Q: One glutamate on a target strand meets both a tyrosine and an arginine of the starting binder. Which proteins are these?

A: The target is a TonB-dependent receptor plug domain-containing protein from Hymenobacter sp. APR13, facing a 69-residue minibinder. Every structure and binding outcome here is computed, not measured.

Q: Take this target sequence: MGPRQAPGTIQLSQDLVLLANQTIAVRDLKSIVVTSDQYAGAVRGRGVSSGAGNIVLTYKSAAREAAFPVVIQSAQELQLLRDLSAYWRSQQVTALVMD

And this binder as the first reference: MARELTEAEREFRALNEAQGGNGPAVILRALPEGSALARREYRKDRRRRRRALRRYARSRRRRRRRRRR

I'm tempted to drop V26L+D45N. Would I miss a better binder?

A: Yes, predicted binding improves, making this the reference. On the binder's strand, L26 keeps its backbone hydrogen bond to target L12 and contacts with L80 and L81, adding packing against L12 and E77. Leucine may fill this largely nonpolar patch better. In the second helix, N45 still touches target T35 but loses the hydrogen bond.

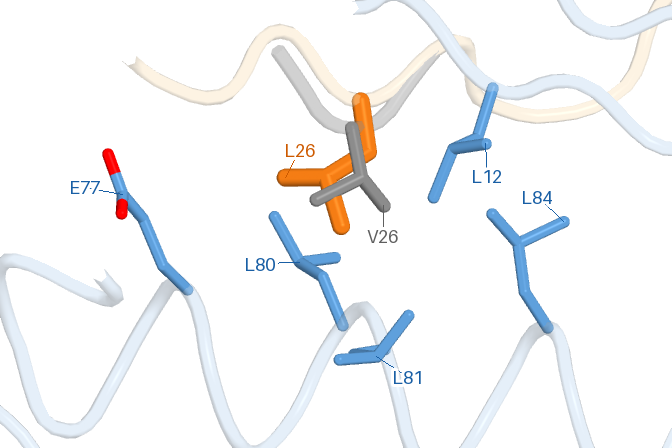
V26L near target L12, E77, L80 and L81, with the old side chain gray, the new orange and target residues blue. Dashes in these pictures mark polar contacts in a single prediction; a bond that most other predictions lack is treated as absent in the text.

Q: Does A30G+E33A reduce affinity?

A: No, predicted affinity seems steady, so the reference stays. In the binder's loop, G30 gives up packing against target G8, T9 and I10 but retains the backbone bond to G8. Position 33 only grazes target P69 either way.

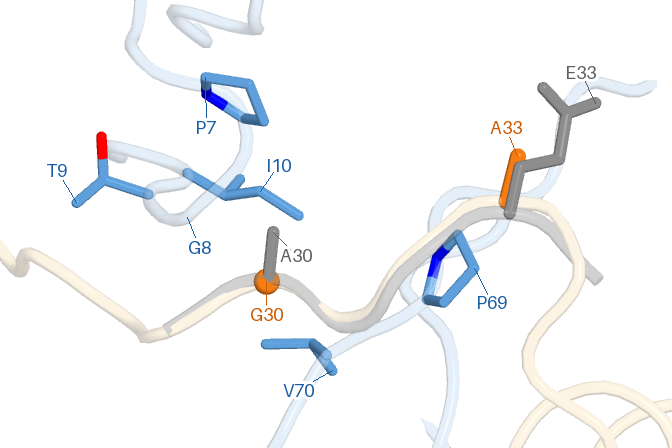
A30G+E33A near target G8, I10 and P69.

Q: What does Q19R+A25L do to affinity?

A: It raises predicted affinity, and both carry forward. In the binder's first helix, R19 rests against target L16, where glutamine only skimmed D15 and R27. Loop residue L25 makes little contact. Binder R13 also gains a hydrogen bond to target Q11, so the benefit may be partly indirect.

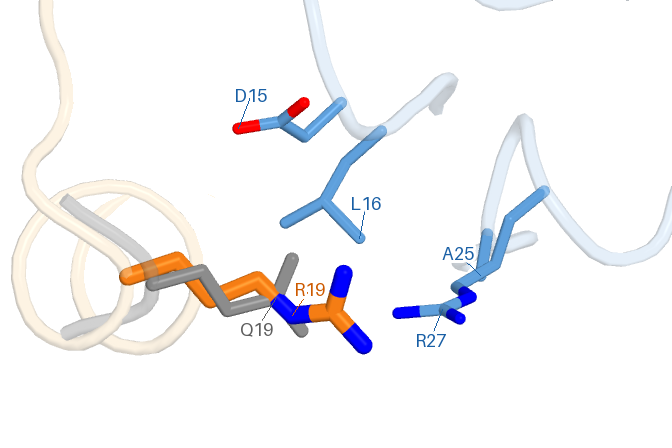
Q19R near target D15, L16 and R27.

Q: Would dropping E41I+R49L cost me a better binder?

A: No, predicted binding declines sharply. In the second helix, I41 removes a like-charge pairing with target D37 and shifts toward S36 and A52. But L49 cannot form arginine's salt bridge with target E65, the opening glutamate, which plausibly outweighs that relief.

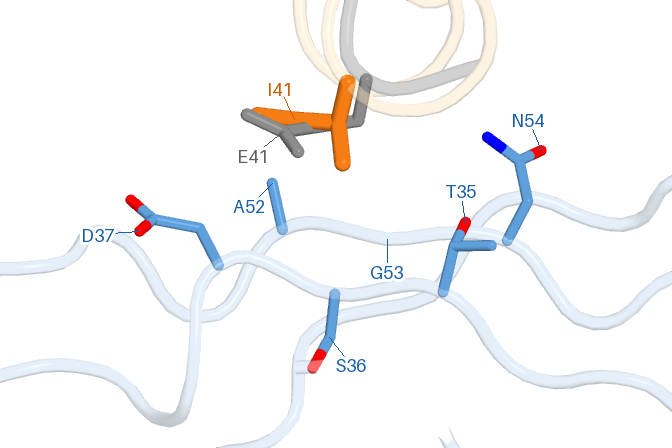
E41I near target S36, D37 and A52.

Q: Does F12L+L31Q reduce affinity?

A: Yes, modelled affinity falls steeply. Binder F12 spans target Q11, L16, V17, L18 and T23, whereas the smaller leucine finds no lasting contact. Binder Q31 stays against target P69, V70 and V71 and adds a hydrogen bond, but leaves A52. Both changes remove nonpolar surface that probably matters.

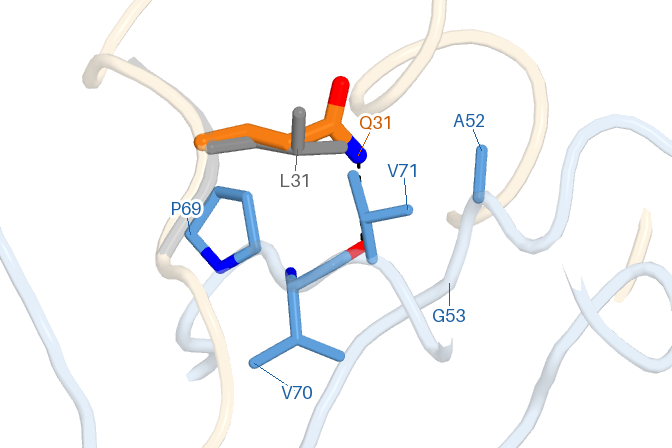
L31Q near target A52, P69, V70 and V71.

Q: What does L28M+A38D+A52I do?

A: It lowers predicted affinity greatly. Binder M28 trades target I72 and E77 for L12. Binder D38 loses a backbone bond to target N54 and puts charge against nonpolar P69, while binder I52 moves from target M98 to L96. Any could contribute.

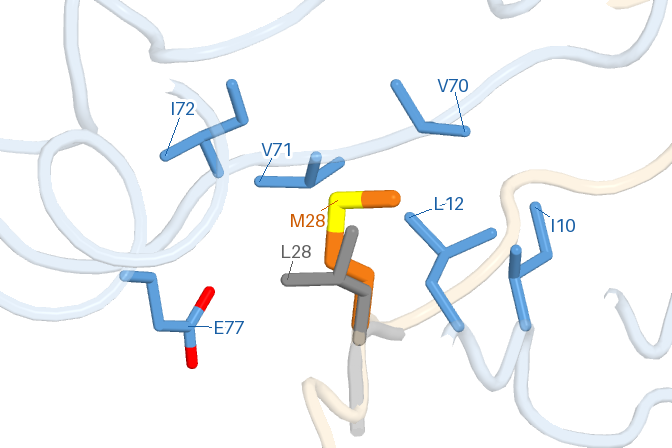
L28M near target I10, L12, V70 and I72.

Q: If I drop A8H+E41S, do I miss an improvement?

A: No, expected binding is far weaker. Binder H8 leaves target N21 for A6, and binder S41 loses its packing on target D37 and G53. Binder E9 and F12 shed contacts too, suggesting the first helix shifts.

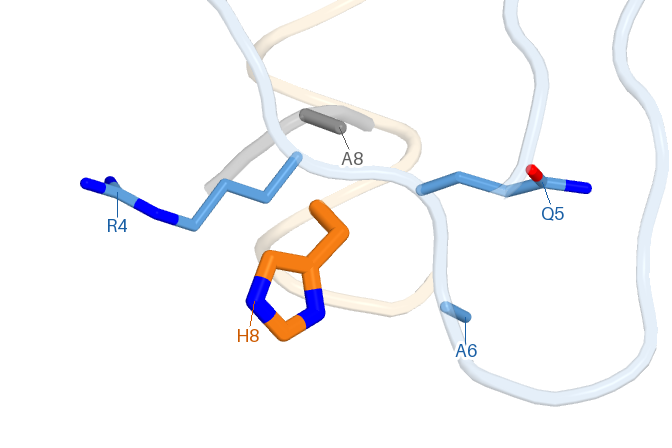
A8H near target R4, Q5 and A6, with the old binder laid onto the new pose.

Q: Does L26R+R29W+A38M reduce affinity?

A: Yes, predicted affinity drops heavily, and no reliable bound arrangement emerges. Arginine may suit the target's L12, L80 and L81 patch poorly. The other changes add bulk where binder R29 met target V71 and binder A38 met target P69.

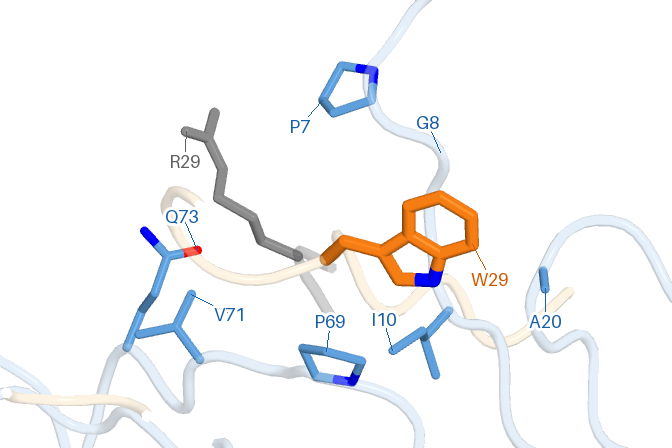
R29W near target P69, V71 and Q73, with the variant laid onto the earlier pose.

Q: What does A8P+R19D+L37V do?

A: It lowers computed affinity. Binder D19 exchanges packing on target L16 for likely repulsion from D15. Binder P8 only brushes target N21, and proline can distort a helix. Binder V37 preserves contact with target A52.

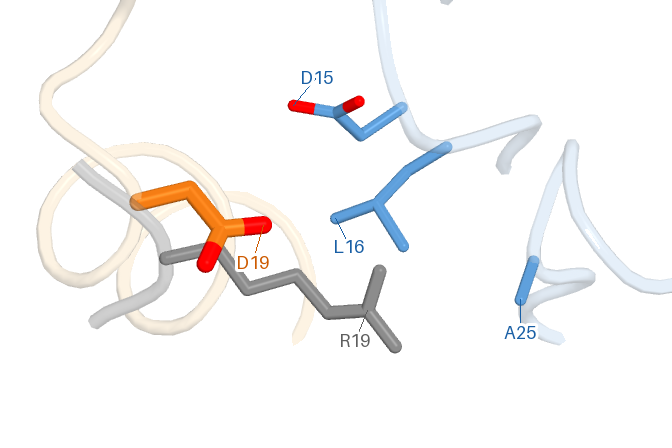
R19D near target D15 and L16.

Q: I'm tempted to drop A8Y+A38L+R64S. Would I miss anything?

A: No, predicted binding is much worse, with no dependable placement. Binder R64 had no stable contact, so suspicion falls on enlarging the binder alanines against target N21 and P69.

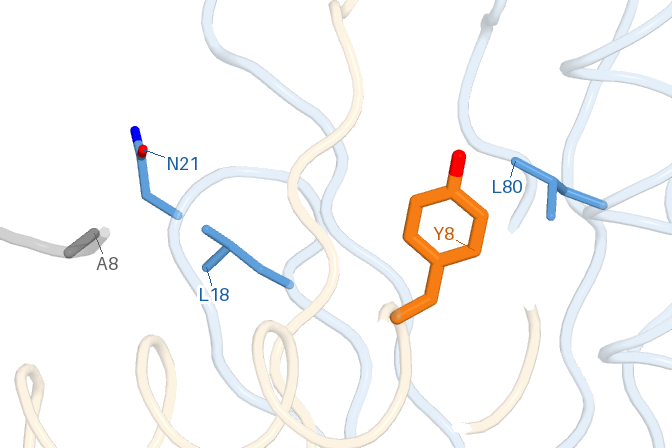
A8Y near target L18, N21 and L80, with the variant laid onto the earlier pose.

Q: Does L28Q+Y42H reduce affinity?

A: Yes, greatly in the prediction, and the binder's position becomes uncertain. Binder L28 nestled among target I10, V70 and I72, a poor setting for a polar amide. Binder Y42 covered target N54, V56 and A67 and hydrogen-bonded to E65, which histidine may not reach.

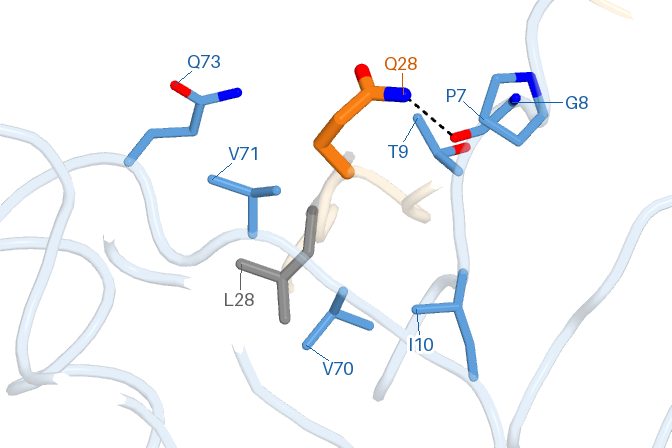
L28Q near target I10, V70 and V71.

Q: What does L53V+A57E+R65A do?

A: It raises predicted affinity and becomes the reference. In the second helix, E57 gains packing and a hydrogen bond with target T94, whose hydroxyl suits a carboxylate. That may offset binder V53's looser contact with target V33 and L96. Binder position 65 stays unengaged.

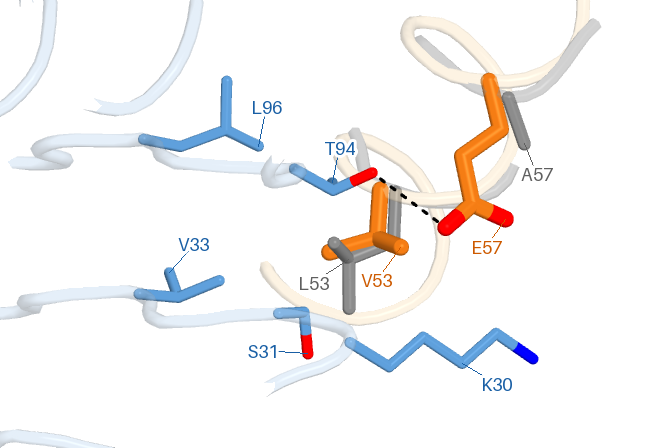
L53V+A57E near target V33, T94 and L96.

Q: Would skipping A8H+E41S on this reference lose a better binder?

A: No, predicted binding declines. Binder H8 again leaves target N21, and binder S41 loses its packing on target G53. Binder E9's hydrogen bonds to target T9 also disappear.

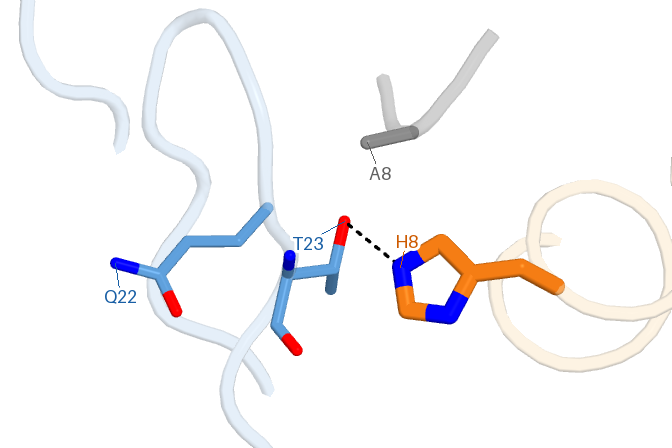
A8H near target Q22 and T23, with the old binder laid onto the new pose.

Q: Does A8H+N22K reduce affinity?

A: Yes, modelled affinity decreases. Binder H8 holds no contact, and the binder's previously unengaged loop position 22 only grazes target Q14. Binder E9 loses target T9, and binder F12 loses target L16, suggesting a displaced helix.

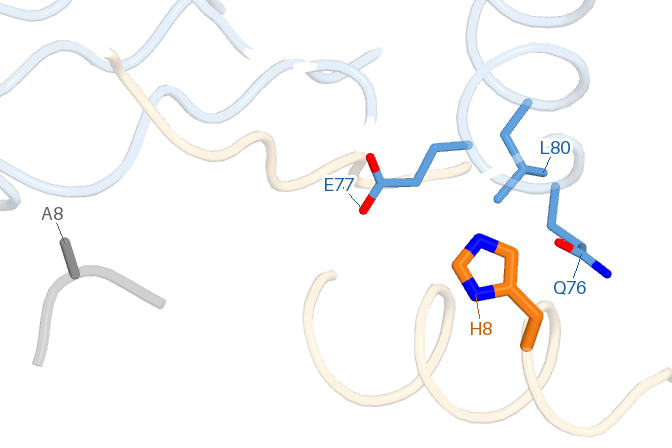
A8H with target Q76, E77 and L80, the old binder laid onto the new pose.

Q: What does N22K+A30G do?

A: It lowers predicted affinity. Binder K22 has no lasting partner, while binder G30 swaps packing on target I10 for a backbone bond to G8. Binder A8 and E9 lose contacts, though the local changes don't explain why.

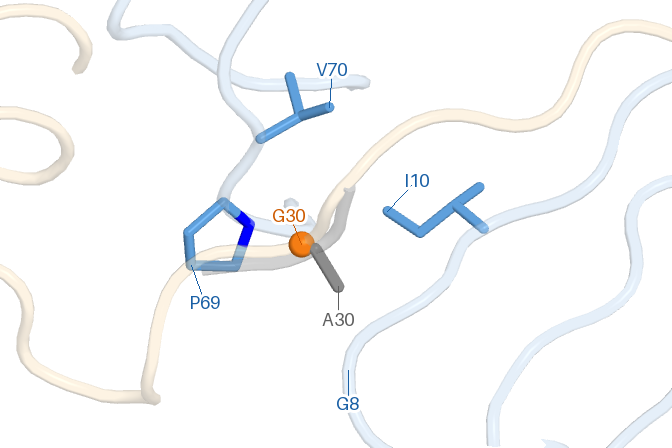
A30G near target G8 and I10.

Q: Would dropping A8H+A30G+E41S mean missing a better binder?

A: No, expected binding falls sharply. Binder positions 8, 30 and 41 give up packing on target N21, I10 and G53, respectively, and binder F12 loses target V17 and T23. These losses may accumulate.

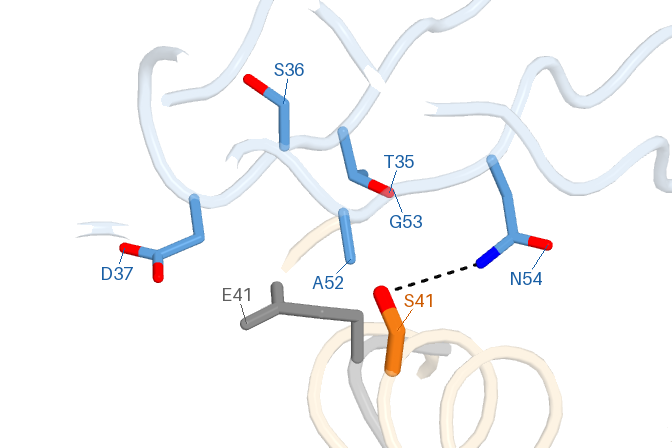
E41S near target D37, A52 and G53.

Q: Does E9P+L26F+I27W reduce affinity?

A: Yes, predicted affinity decreases. Binder F26 adds target L84, and binder W27 retains target T9 and Q11. Binder P9, however, loses glutamate's hydrogen bonds to target T9 and its packing on L18, perhaps masking any benefit from the aromatics.

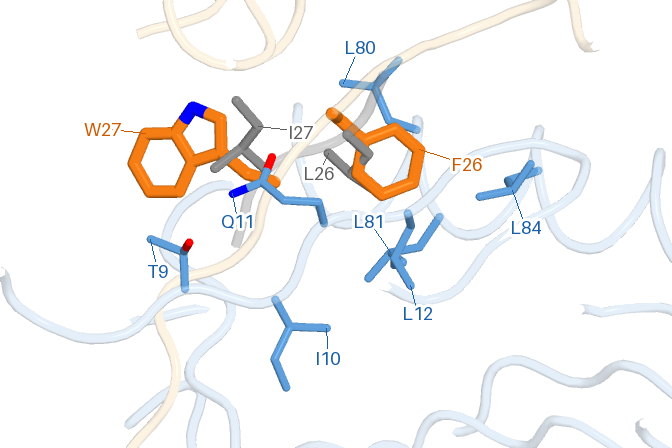
L26F+I27W near target T9, Q11, L12 and L84.

Q: What does N22K+R55D do?

A: It lowers computed affinity. Binder K22 merely skims target Q14 and D15, and binder position 55 stays unengaged. Binder A8 and E9 again lose contacts, for no evident local reason.

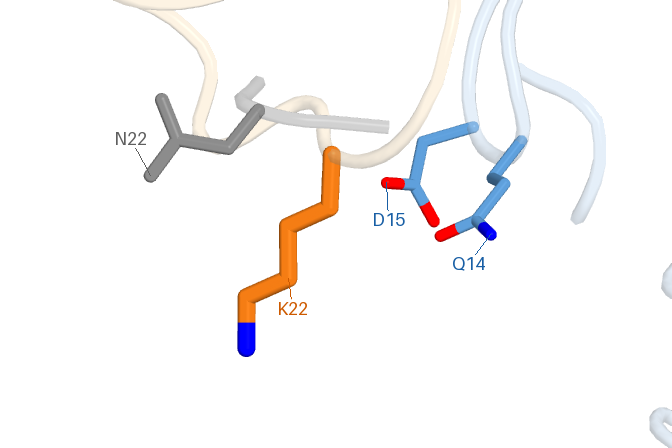
N22K near target Q14 and D15, with the old binder laid onto the new pose.

Q: Which design comes out best?

A: The one carrying Q19R+A25L+V26L+D45N+L53V+A57E+R65A, with a confidently modelled interface and far better predicted binding than the start.

Its sequence is: MARELTEAEREFRALNEARGGNGPLLILRALPEGSALARREYRKNRRRRRRAVRRYERSRRRRRARRRR

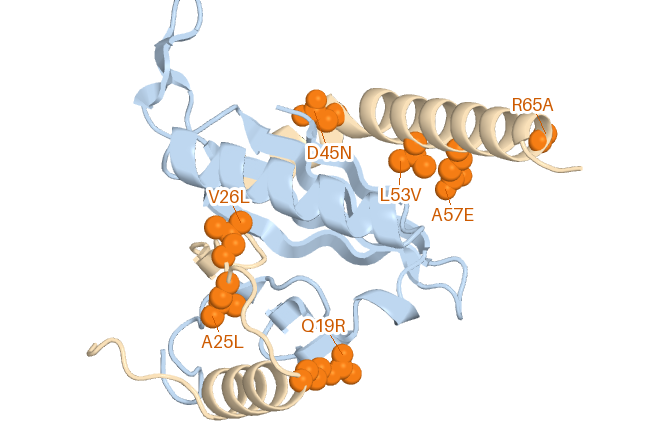
The final complex, target pale blue and binder pale orange, with side chains that differ from the start as orange spheres.

Q: What does this target want from a binder?

A: The predictions favor backbone pairing from binder positions 26, 28, 29 and 31 to target L12, I10, V71 and P69, with leucines at 26, 28 and 31 covering nonpolar patches. In the binder's first helix, they favor small A8, E9 hydrogen-bonding to target T9, aromatic F12 across target L16 to L18, and R19 against target L16. In the second, they favor small A38, Y42 and R49 engaging target E65, Y56 against target L96, and E57 bonding to target T94.

They disfavor polar replacements for those leucines, bulk at binder positions 8 and 38, acid at 19, lysine at 22, and replacing E41 despite its like-charged neighbor. Because the changes come in groups, each single-position preference remains an inference.